The target is a class I SAM-dependent methyltransferase from Microbacterium, possibly just one domain of it.

Target sequence: MRLGSAEELPLDDGSMDAVVFGQAWHWVEPGAASREAARVLRPGGVLGLIWNLRDEHVDWVARMTAVMHPSSAEAMFADDGPRVATPFGGLERSRFRWTRSMSRADLFAMVRSRSYIITAAPEERARIEAELSDLFDEIGALGDARIELPYVTEAFRATRP

Starting minibinder: MKLKEGDFYNLHFPKDRVLLILDAELPAELFEENIKYLIKEGFEVIIYAANEDGEFELIEKYN

A model of the two together, with the target as the first chain:
């Protein structure tokens, strides 16, 4: 199956009314991706960039993220956030806070799905899981208890001239 | 990515065709409700999964 890329989508010029990147724009080269998004969008069409980020202003969330190692998305937001290039002029930003109800099992499943954890050596994975087990004990994520994991959605839009 | 219905109102989408480029590693349930909302509202939706190398694979088309 032929893969597309941010630089070469298998779509016609002006064929889209909106293009939305869901937790993906941080992997693209913004110059080429902006030109290609603009090519496939009609004039007046919308480029949307959206991330769901765990809210690290909450202490236990920051501690959990440090143990799992920050993603490239988290690193981008620590820097200057997302960028777009010509022909887009700039980004309009919106932020939304919400929570995700999680059991201890849900939290571990989330952590174990991360590429860093998947590829870690057995000793490192065991250390990380032990540290997380202690953290989850501390916050009361015990047995079937459910805790609220706070998130922030970062949403950006730009309009194609 | 998990959005409330109102979030799509705030991210004004033209009503015809939407291309979604979504992180391949995101939990599927975070997308399903947003996609169902778009389909219910009559949008044509094309979905690609994106990996960390910037490659996109076509997953679904909804008309």
């Amino acid at each position: 199956m032929r893969l597309g890329s941010a630089e070469e989508l298998p779509l016609d010029d002006g064929s889209m009314d909106a293009v939305v990147f869901g937790q993906a724009w941080h992997w693209v080269e913004p110059g080429a991706a902006s030109r290609e998004a603009a090519r496939v969008l009609r004039p007046g069409g919308v480029l949307g960039l959206i991330w769901n980020l765990r809210d690290e202003h909450v202490d236990w969330v920051a501690r959990m993220t440090a143990v799992m190692h920050p993603s490239s998305a988290e690193a981008m937001f620590a820097d200057d956030g997302p960028r777009v290039a010509t022909p887009f002029g700039g980004l309009e930003r919106s932020r939304f806070r919400w929570t995700r109800s999680m059991s201890r099992a849900d939290l571990f499943a989330m952590v174990r799905s991360r590429s860093y954890i998947i590829t870690a050596a057995p000793e490192e994975r065991a250390r990380i899981e032990a540290e997380l087990s202690d953290l989850f004990d501390e916050i009361g994520a015990l047995g079937d208890a459910r805790i609220e994991l706070p998130y922030v959605t970062e949403a950006f839009r730009a309009t194609r001239p | 990515m998990k959005l409330k219905e109102g979030d799509f109102y705030n991210l004004h989408f033209p009503k015809d065709r939407v291309l979604l480029i979504l992180d391949a590693e995101l939990p599927a349930e975070l997308f399903e409700e947003n996609i169902k909302y778009l389909i219910k509202e009559g949008f044509e939706v094309i979905i690609y999964a994106a990996n960390e190398d910037g490659e996109f694979e076509l997953i679904e088309k909804y008309n």

Nothing was tested at the bench; all structures and effects on binding are a model's predictions.

Ile21→Met/Glu29→Asp/Tyr48→Trp was predicted to bind more loosely than the starting design, which served as the first template. The model could not place the variant with confidence. In the template, Ile21 lay in the binder's second strand, hydrogen-bonding through its backbone to target Val20 and Gly22 and packing against target Phe21. Binder Glu29 formed a salt bridge with target Arg100, and binder Tyr48 rested on target Pro10. Methionine favors strands less than isoleucine, aspartate has a shorter reach and tryptophan needs more room, so any of them could have been responsible.

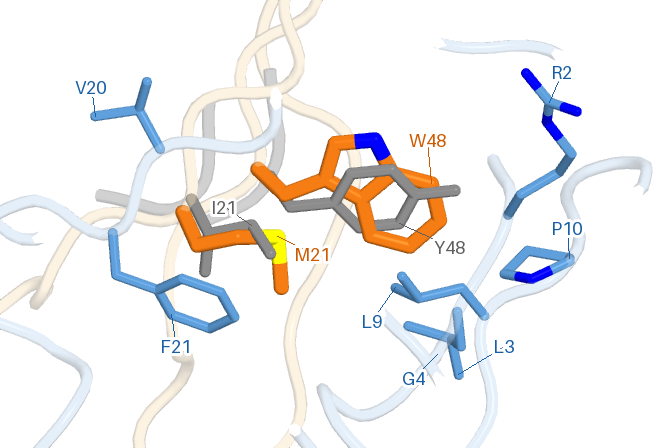
Ile21→Met and Tyr48→Trp near target Pro10, Val20 and Phe21, with old side chains in gray, new ones in orange and target residues in blue. Throughout, dashed lines are the polar contacts of just the one model drawn; the text goes by what most predictions agree on, which may be fewer bonds.

For binding to the target, Asp16→Glu/Arg17→His was predicted to be harmful, and no reliable pose emerged. Binder Asp16, in a loop, had sat close to the like charge of target Asp17, a repulsion that glutamate would not remove. Binder Arg17 had hydrogen-bonded to the backbone of target Ser15 and paired main chains with target Asp17 and Ala18. Histidine, shorter and mostly uncharged, may have suited this acidic spot less.

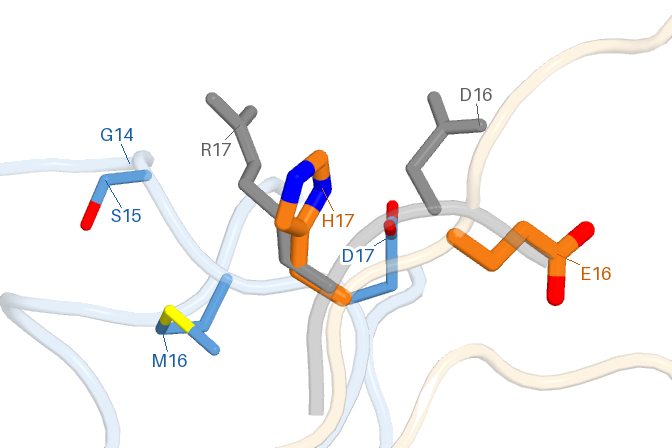
Asp16→Glu and Arg17→His beside target Ser15, Met16 and Asp17.

Leu22→Ser/Glu52→Asp is worth a look because it impaired predicted binding, leaving the binder's position uncertain. Both mutations shortened loop side chains that had touched the target: Leu22 at target Gly22, and Glu52 at target Trp27. Their effects could not be separated here.

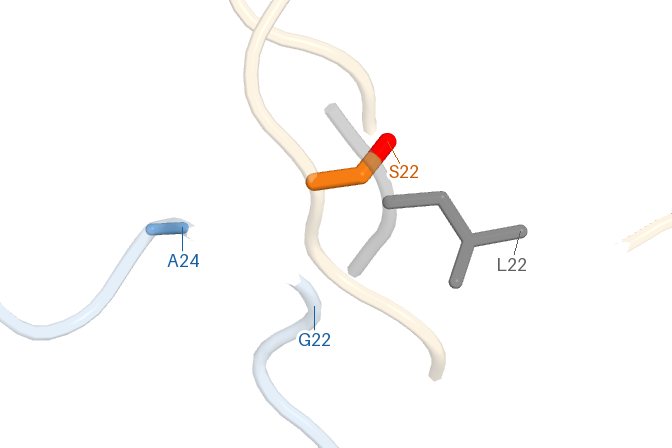
Leu22→Ser near target Gly22 and Ala24.

The Asp7→Val/Leu22→Ser variant's modelled grip on the target was looser than the template's, with no dependable pose. Binder Asp7, in a loop, had only grazed target Phe96. With serine at 22 in two weaker variants, this template may have needed the leucine's nonpolar bulk beside target Gly22.

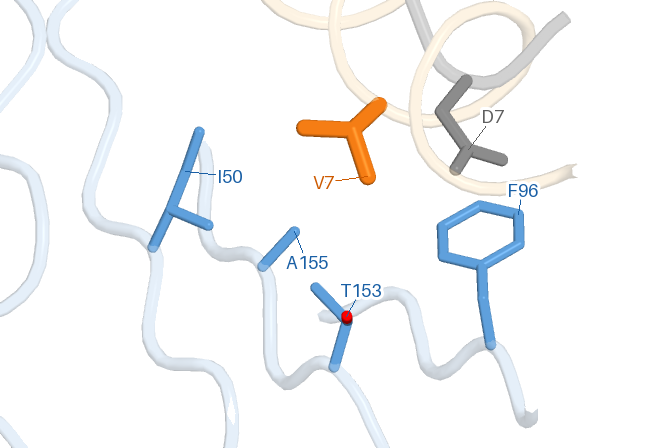
Asp7→Val near target Ile50 and Phe96.

Given Arg17→Asn/Val18→Tyr/Glu29→Asp, the model expected diminished binding and settled on no clear arrangement. The variant removed the arginine that had reached target Ser15, put a large ring where binder Val18 had met target Ala18, and shortened the acid paired with target Arg100. Crowding between the strands or a weakened salt bridge were both plausible causes.

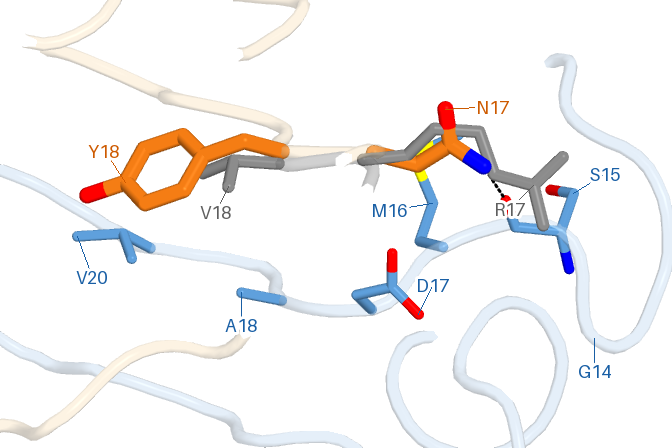
Arg17→Asn and Val18→Tyr along target Ser15 to Ala18 and Val20.

Glu52→Asp alone was predicted to be about on par with the template and was not kept. The shorter acid still lay against target Trp27, although binder Arg17 stopped packing on target Ser15. This tolerance pointed to Leu22→Ser, or the combination, as the trouble in Leu22→Ser/Glu52→Asp.

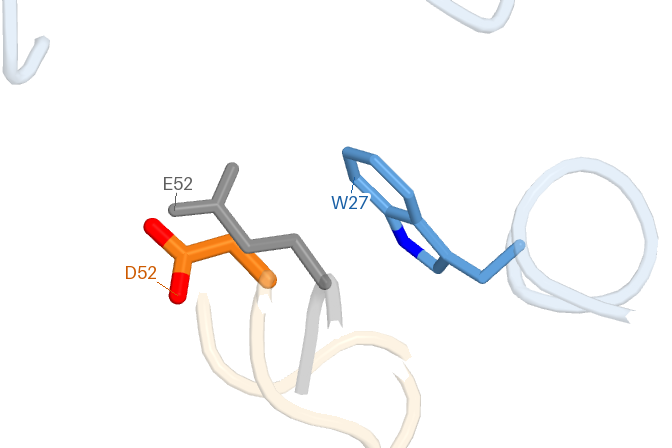
Glu52→Asp next to target Trp27.

For binding, Asp7→Thr/His12→Met/Glu52→Asp was computed to be harmful, and the complex could not be modelled with confidence. Since Asp52 had been tolerated alone, suspicion fell on the other mutations. Yet binder Asp7 had merely brushed target Phe96, and His12, in the first strand, had scarcely reached target Arg157, so the contacts offered little explanation.

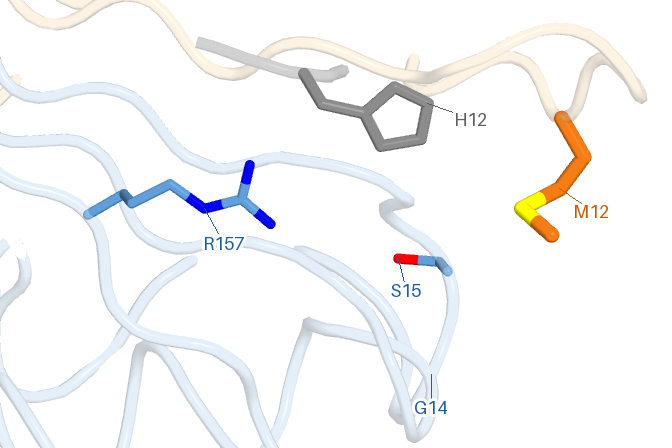
His12→Met near target Ser15 and Arg157, with the variant laid onto the template's pose.

Lys2→Ser deserves a look because it improved predicted binding, and it became the template. Neither residue at this loop position near the binder's N-terminus made lasting contact with the target, so the contacts did not account for the gain.

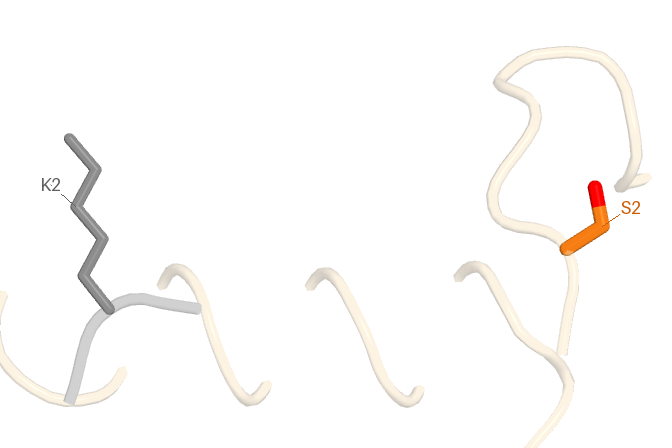
Lys2→Ser, with the old binder laid onto the new pose and no target residue close enough to draw.

The Ala24→Pro/Glu25→Asn variant's predicted hold was looser than the new template's. Binder position 24, in the loop after the second strand, stayed clear of the target with either residue. Asn25 lost the hydrogen bond that Glu25 had made to target Ser115, and binder Glu52 came away from target Trp27. Proline restricts the backbone and may have altered how the loop sat in this pose.

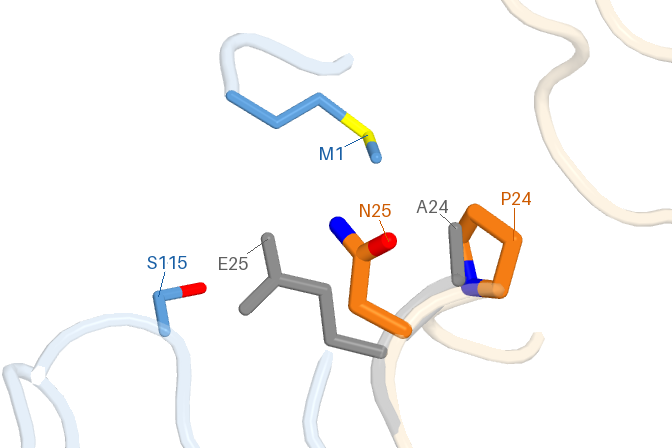
Ala24→Pro and Glu25→Asn near target Met1 and Ser115.

Given Arg17→Asn/Leu22→Ser, the model expected greatly diminished binding and found no convincing pose. The mutations flanked the binder's second strand, removing the arginine that had contacted target Ser15 and Met16 and the leucine that had covered target Gly22. Trimming both ends may have left this template's strand poorly anchored.

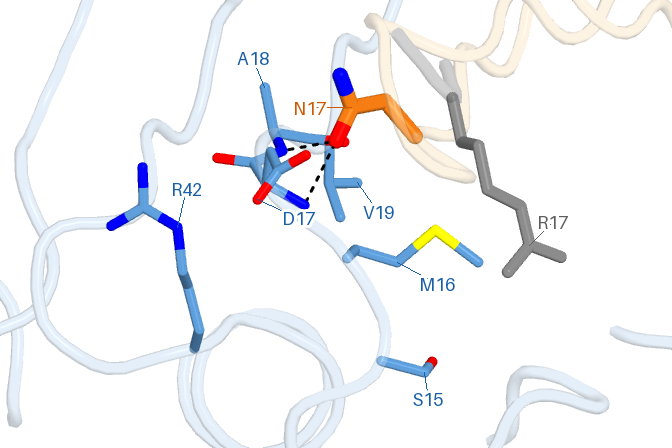
Arg17→Asn near target Ser15, Met16, Asp17 and Arg42.

Leu19→Trp/Glu55→Met was predicted to bind far more loosely than the template, and its placement was unresolved. Binder Leu19, in the middle of the second strand, had nestled among target Leu11, Met16 and Val19 while its backbone bonded to target Ala18 and Val20. Binder Glu55 had made no regular contact. The likelier cause was therefore tryptophan, whose bulk could pry the paired strands apart.

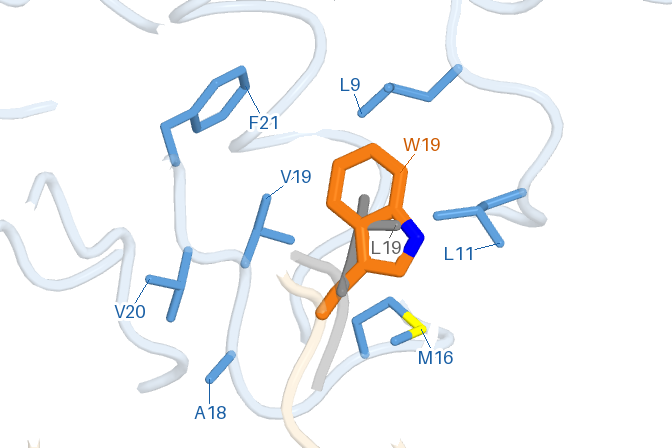
Leu19→Trp among target Leu9, Leu11, Met16 and Val19.

For predicted binding, Glu25→Asn alone was inconsequential, and the template stayed as it was. The hydrogen bond to target Ser115 disappeared again, so it was apparently dispensable. The earlier loss with Ala24→Pro/Glu25→Asn thus probably involved the proline, alone or in combination.

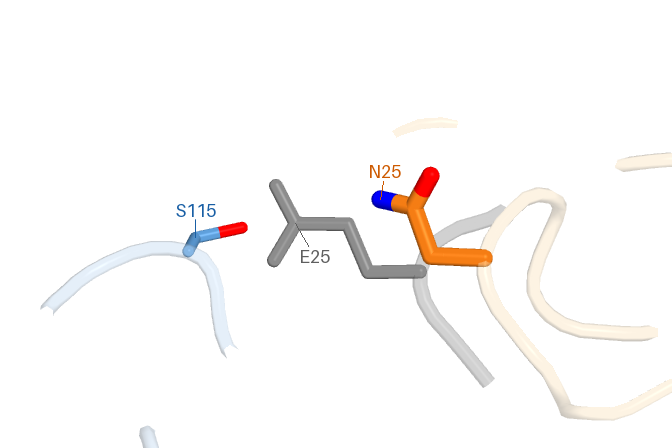
Glu25→Asn near target Ser115.

Arg17→Met/Asp23→Glu merits attention because it severely impaired predicted binding, with no trustworthy pose. Methionine lacks the side-chain donors with which binder Arg17 could bond to target Ser15. At the strand's other end, binder Asp23 had made a backbone hydrogen bond with target Gly22 and packed against target Gln23, where a longer acid may have fitted poorly. Neither mutation was tried alone.

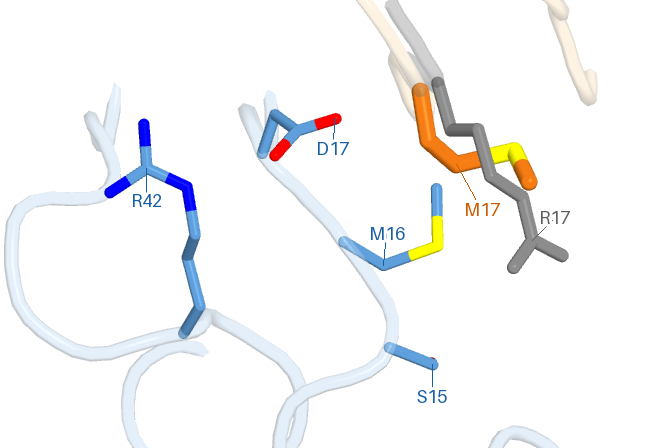
Arg17→Met near target Ser15, Met16 and Asp17.

The Pro14→Lys/Arg17→Asn/Leu20→Ile variant's modelled grip was tighter than before, and it became the template. The pose shifted. Binder Pro14, in the first strand, had made no steady contact in the previous template, whereas Lys14 packed against target Leu11 and Met16. Asn17 gave up the bond to target Ser15 but kept the backbone pairing with target Asp17 and Ala18, and Ile20 only skimmed target Val20, on which Leu20 had packed.

Elsewhere, binder Asn10 and His12 gained hydrogen bonds to target Ser5, and Asn10 also met target Leu3. Binder Leu19 left target Leu11 and Met16, and binder Leu26 left target Gln23. Asn17 had appeared in weaker variants, so its effect seemed to depend on the accompanying mutations.

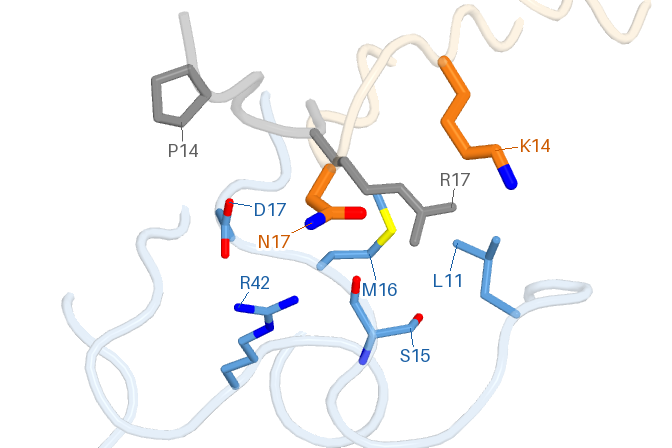
Pro14→Lys and Arg17→Asn near target Leu11, Met16 and Asp17.

Given Ala24→Pro/Phe31→Ala, the model expected improved binding, and both were carried forward. Binder Ala24 had stayed off the target, but Pro24 packed against target Met1, Leu3 and Trp27. Position 31, in the binder's helix, made no lasting contact before or after. Binder Leu19 regained target Leu11, while binder Leu22 eased off target Gly22. The shifted pose may have brought proline's nonpolar ring within reach of a patch it had missed earlier, though Ala31 could also have contributed.

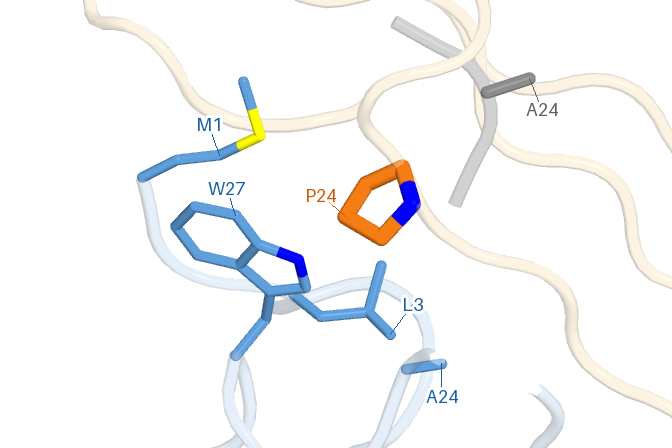
Ala24→Pro against target Met1, Leu3 and Trp27, with the old binder laid onto the new pose.

Leu22→Ser/Ala50→Met was predicted to bind more tightly than the template and replaced it. By now Leu22 only grazed the target around Gly22, as did Ser22, which may explain why a mutation previously seen in weaker variants was tolerated. In the binder's third strand, Met50 reached target Met1, where Ala50 had made no steady contact. Binder Leu19, Pro24 and Lys61 added packing on target Met16, Ala24 and Pro10, respectively, while binder Asp23 lost a hydrogen bond to target Trp27. The added nonpolar contact plausibly drove the gain.

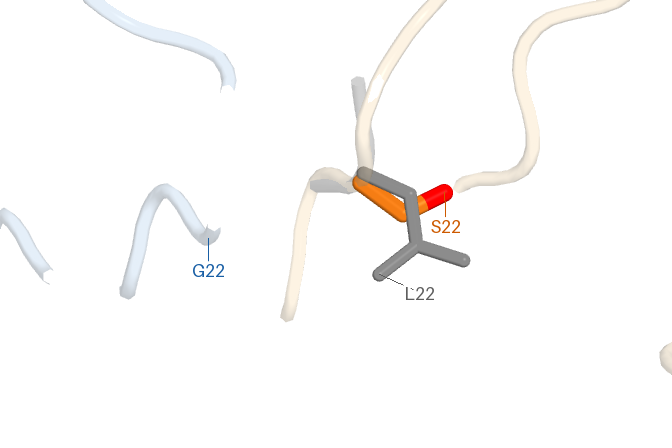
Leu22→Ser beside target Gly22.

For binding, Phe8→Val/Pro24→Met was predicted to be very harmful. Binder Phe8 had lightly touched target Met1 and Ser115, and Val8 lost even that. Met24 kept none of proline's packing on target Met1, Leu3, Ala24 and Trp27. Binder Asp23 moved against target Ala24 and Trp27 but lost its backbone bond to target Gly22, and binder Asn10 let go of target Leu3 and Ser5. A flexible methionine probably could not hold the loop as proline had, although Val8 may have shared the blame.

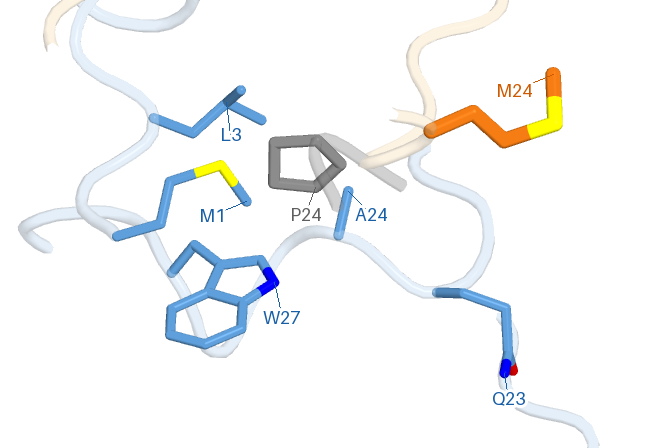
Pro24→Met near target Met1, Leu3, Ala24 and Trp27.

Lys14→Pro is instructive because this single reversion sharply impaired predicted binding, leaving no well-defined pose. It removed the long side chain lying against target Leu11 and Met16, and proline also lacks the backbone NH that strands use for hydrogen bonding. Either could explain why the template had come to depend on Lys14.

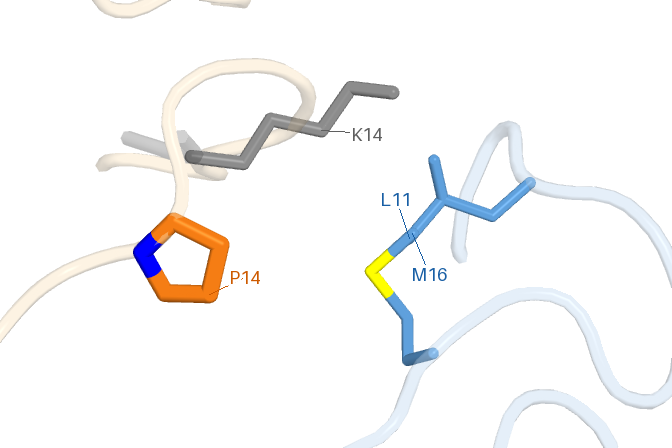
Lys14→Pro near target Leu11 and Met16, with the variant laid onto the template's pose.

The Ile21→Gln/Phe56→Tyr variant's computed grip was far looser than the template's. Gln21 kept the backbone bonds to target Val20 and Gly22 and packed on target Ala6 and Phe21, but brought a polar amide into nonpolar surroundings. Binder Phe56, in the fourth strand, had packed against target Met1 and Leu3, whereas Tyr56 only brushed target Arg2, Leu3 and Gly4. Binder Asn10 also lost target Leu3, and binder Pro24 and Glu25 lost target Met1. Added polarity at either site may have unsettled this hydrophobic cluster.

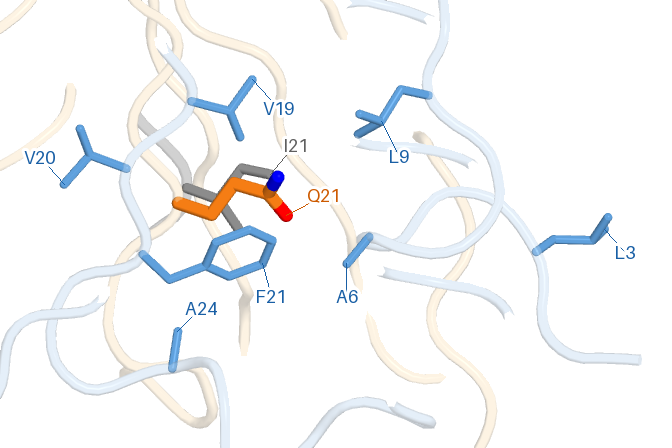
Ile21→Gln near target Ala6, Val20 and Phe21.

The best design was the template formed by Leu22→Ser/Ala50→Met, which also carried Lys2→Ser, Pro14→Lys, Arg17→Asn, Leu20→Ile, Ala24→Pro and Phe31→Ala. It was predicted to bind far better than the start, with a confidently modelled interface.

Final sequence: MSLKEGDFYNLHFKKDNVLIISDPELPAELAEENIKYLIKEGFEVIIYAMNEDGEFELIEKYN

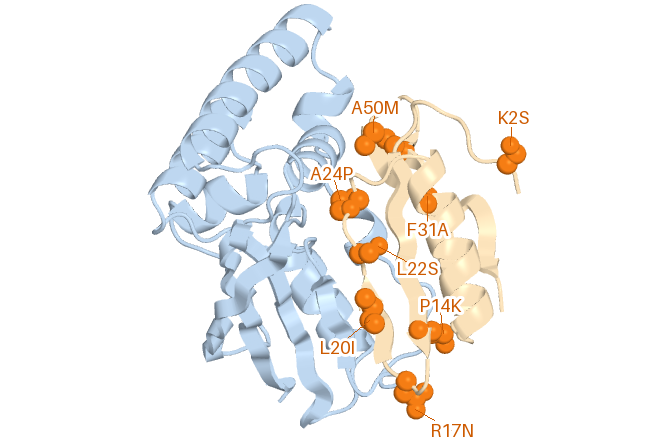
The final complex, with the target in pale blue, the binder in pale orange and side chains that differ from the start as orange spheres.

The predictions favored a binder whose backbone, from position 17 to 23, paired with target Asp17, Ala18, Val20 and Gly22. Along that strand they favored medium-sized aliphatic side chains: Val18 on target Ala18, Leu19 among target Leu9, Leu11, Met16 and Val19, and Ile21 on target Phe21. A long side chain at binder position 14, here lysine, covered target Leu11 and Met16. Nonpolar Pro24, Met50 and Phe56 gathered around target Met1, with Pro24 also reaching target Leu3 and Trp27, while polar Asn10 and His12 hydrogen-bonded to target Ser5.

In the final pose, the clearest thing to avoid was proline at binder position 14. Large rings at 18 or 19, added polarity at 21 or 56 and replacement of Pro24 also looked unfavorable, though each was tried only alongside other mutations. Asn17, Ser22 and Pro24 all appeared in both weaker and stronger variants, so the predictions favored judging each side chain in the pose it would occupy.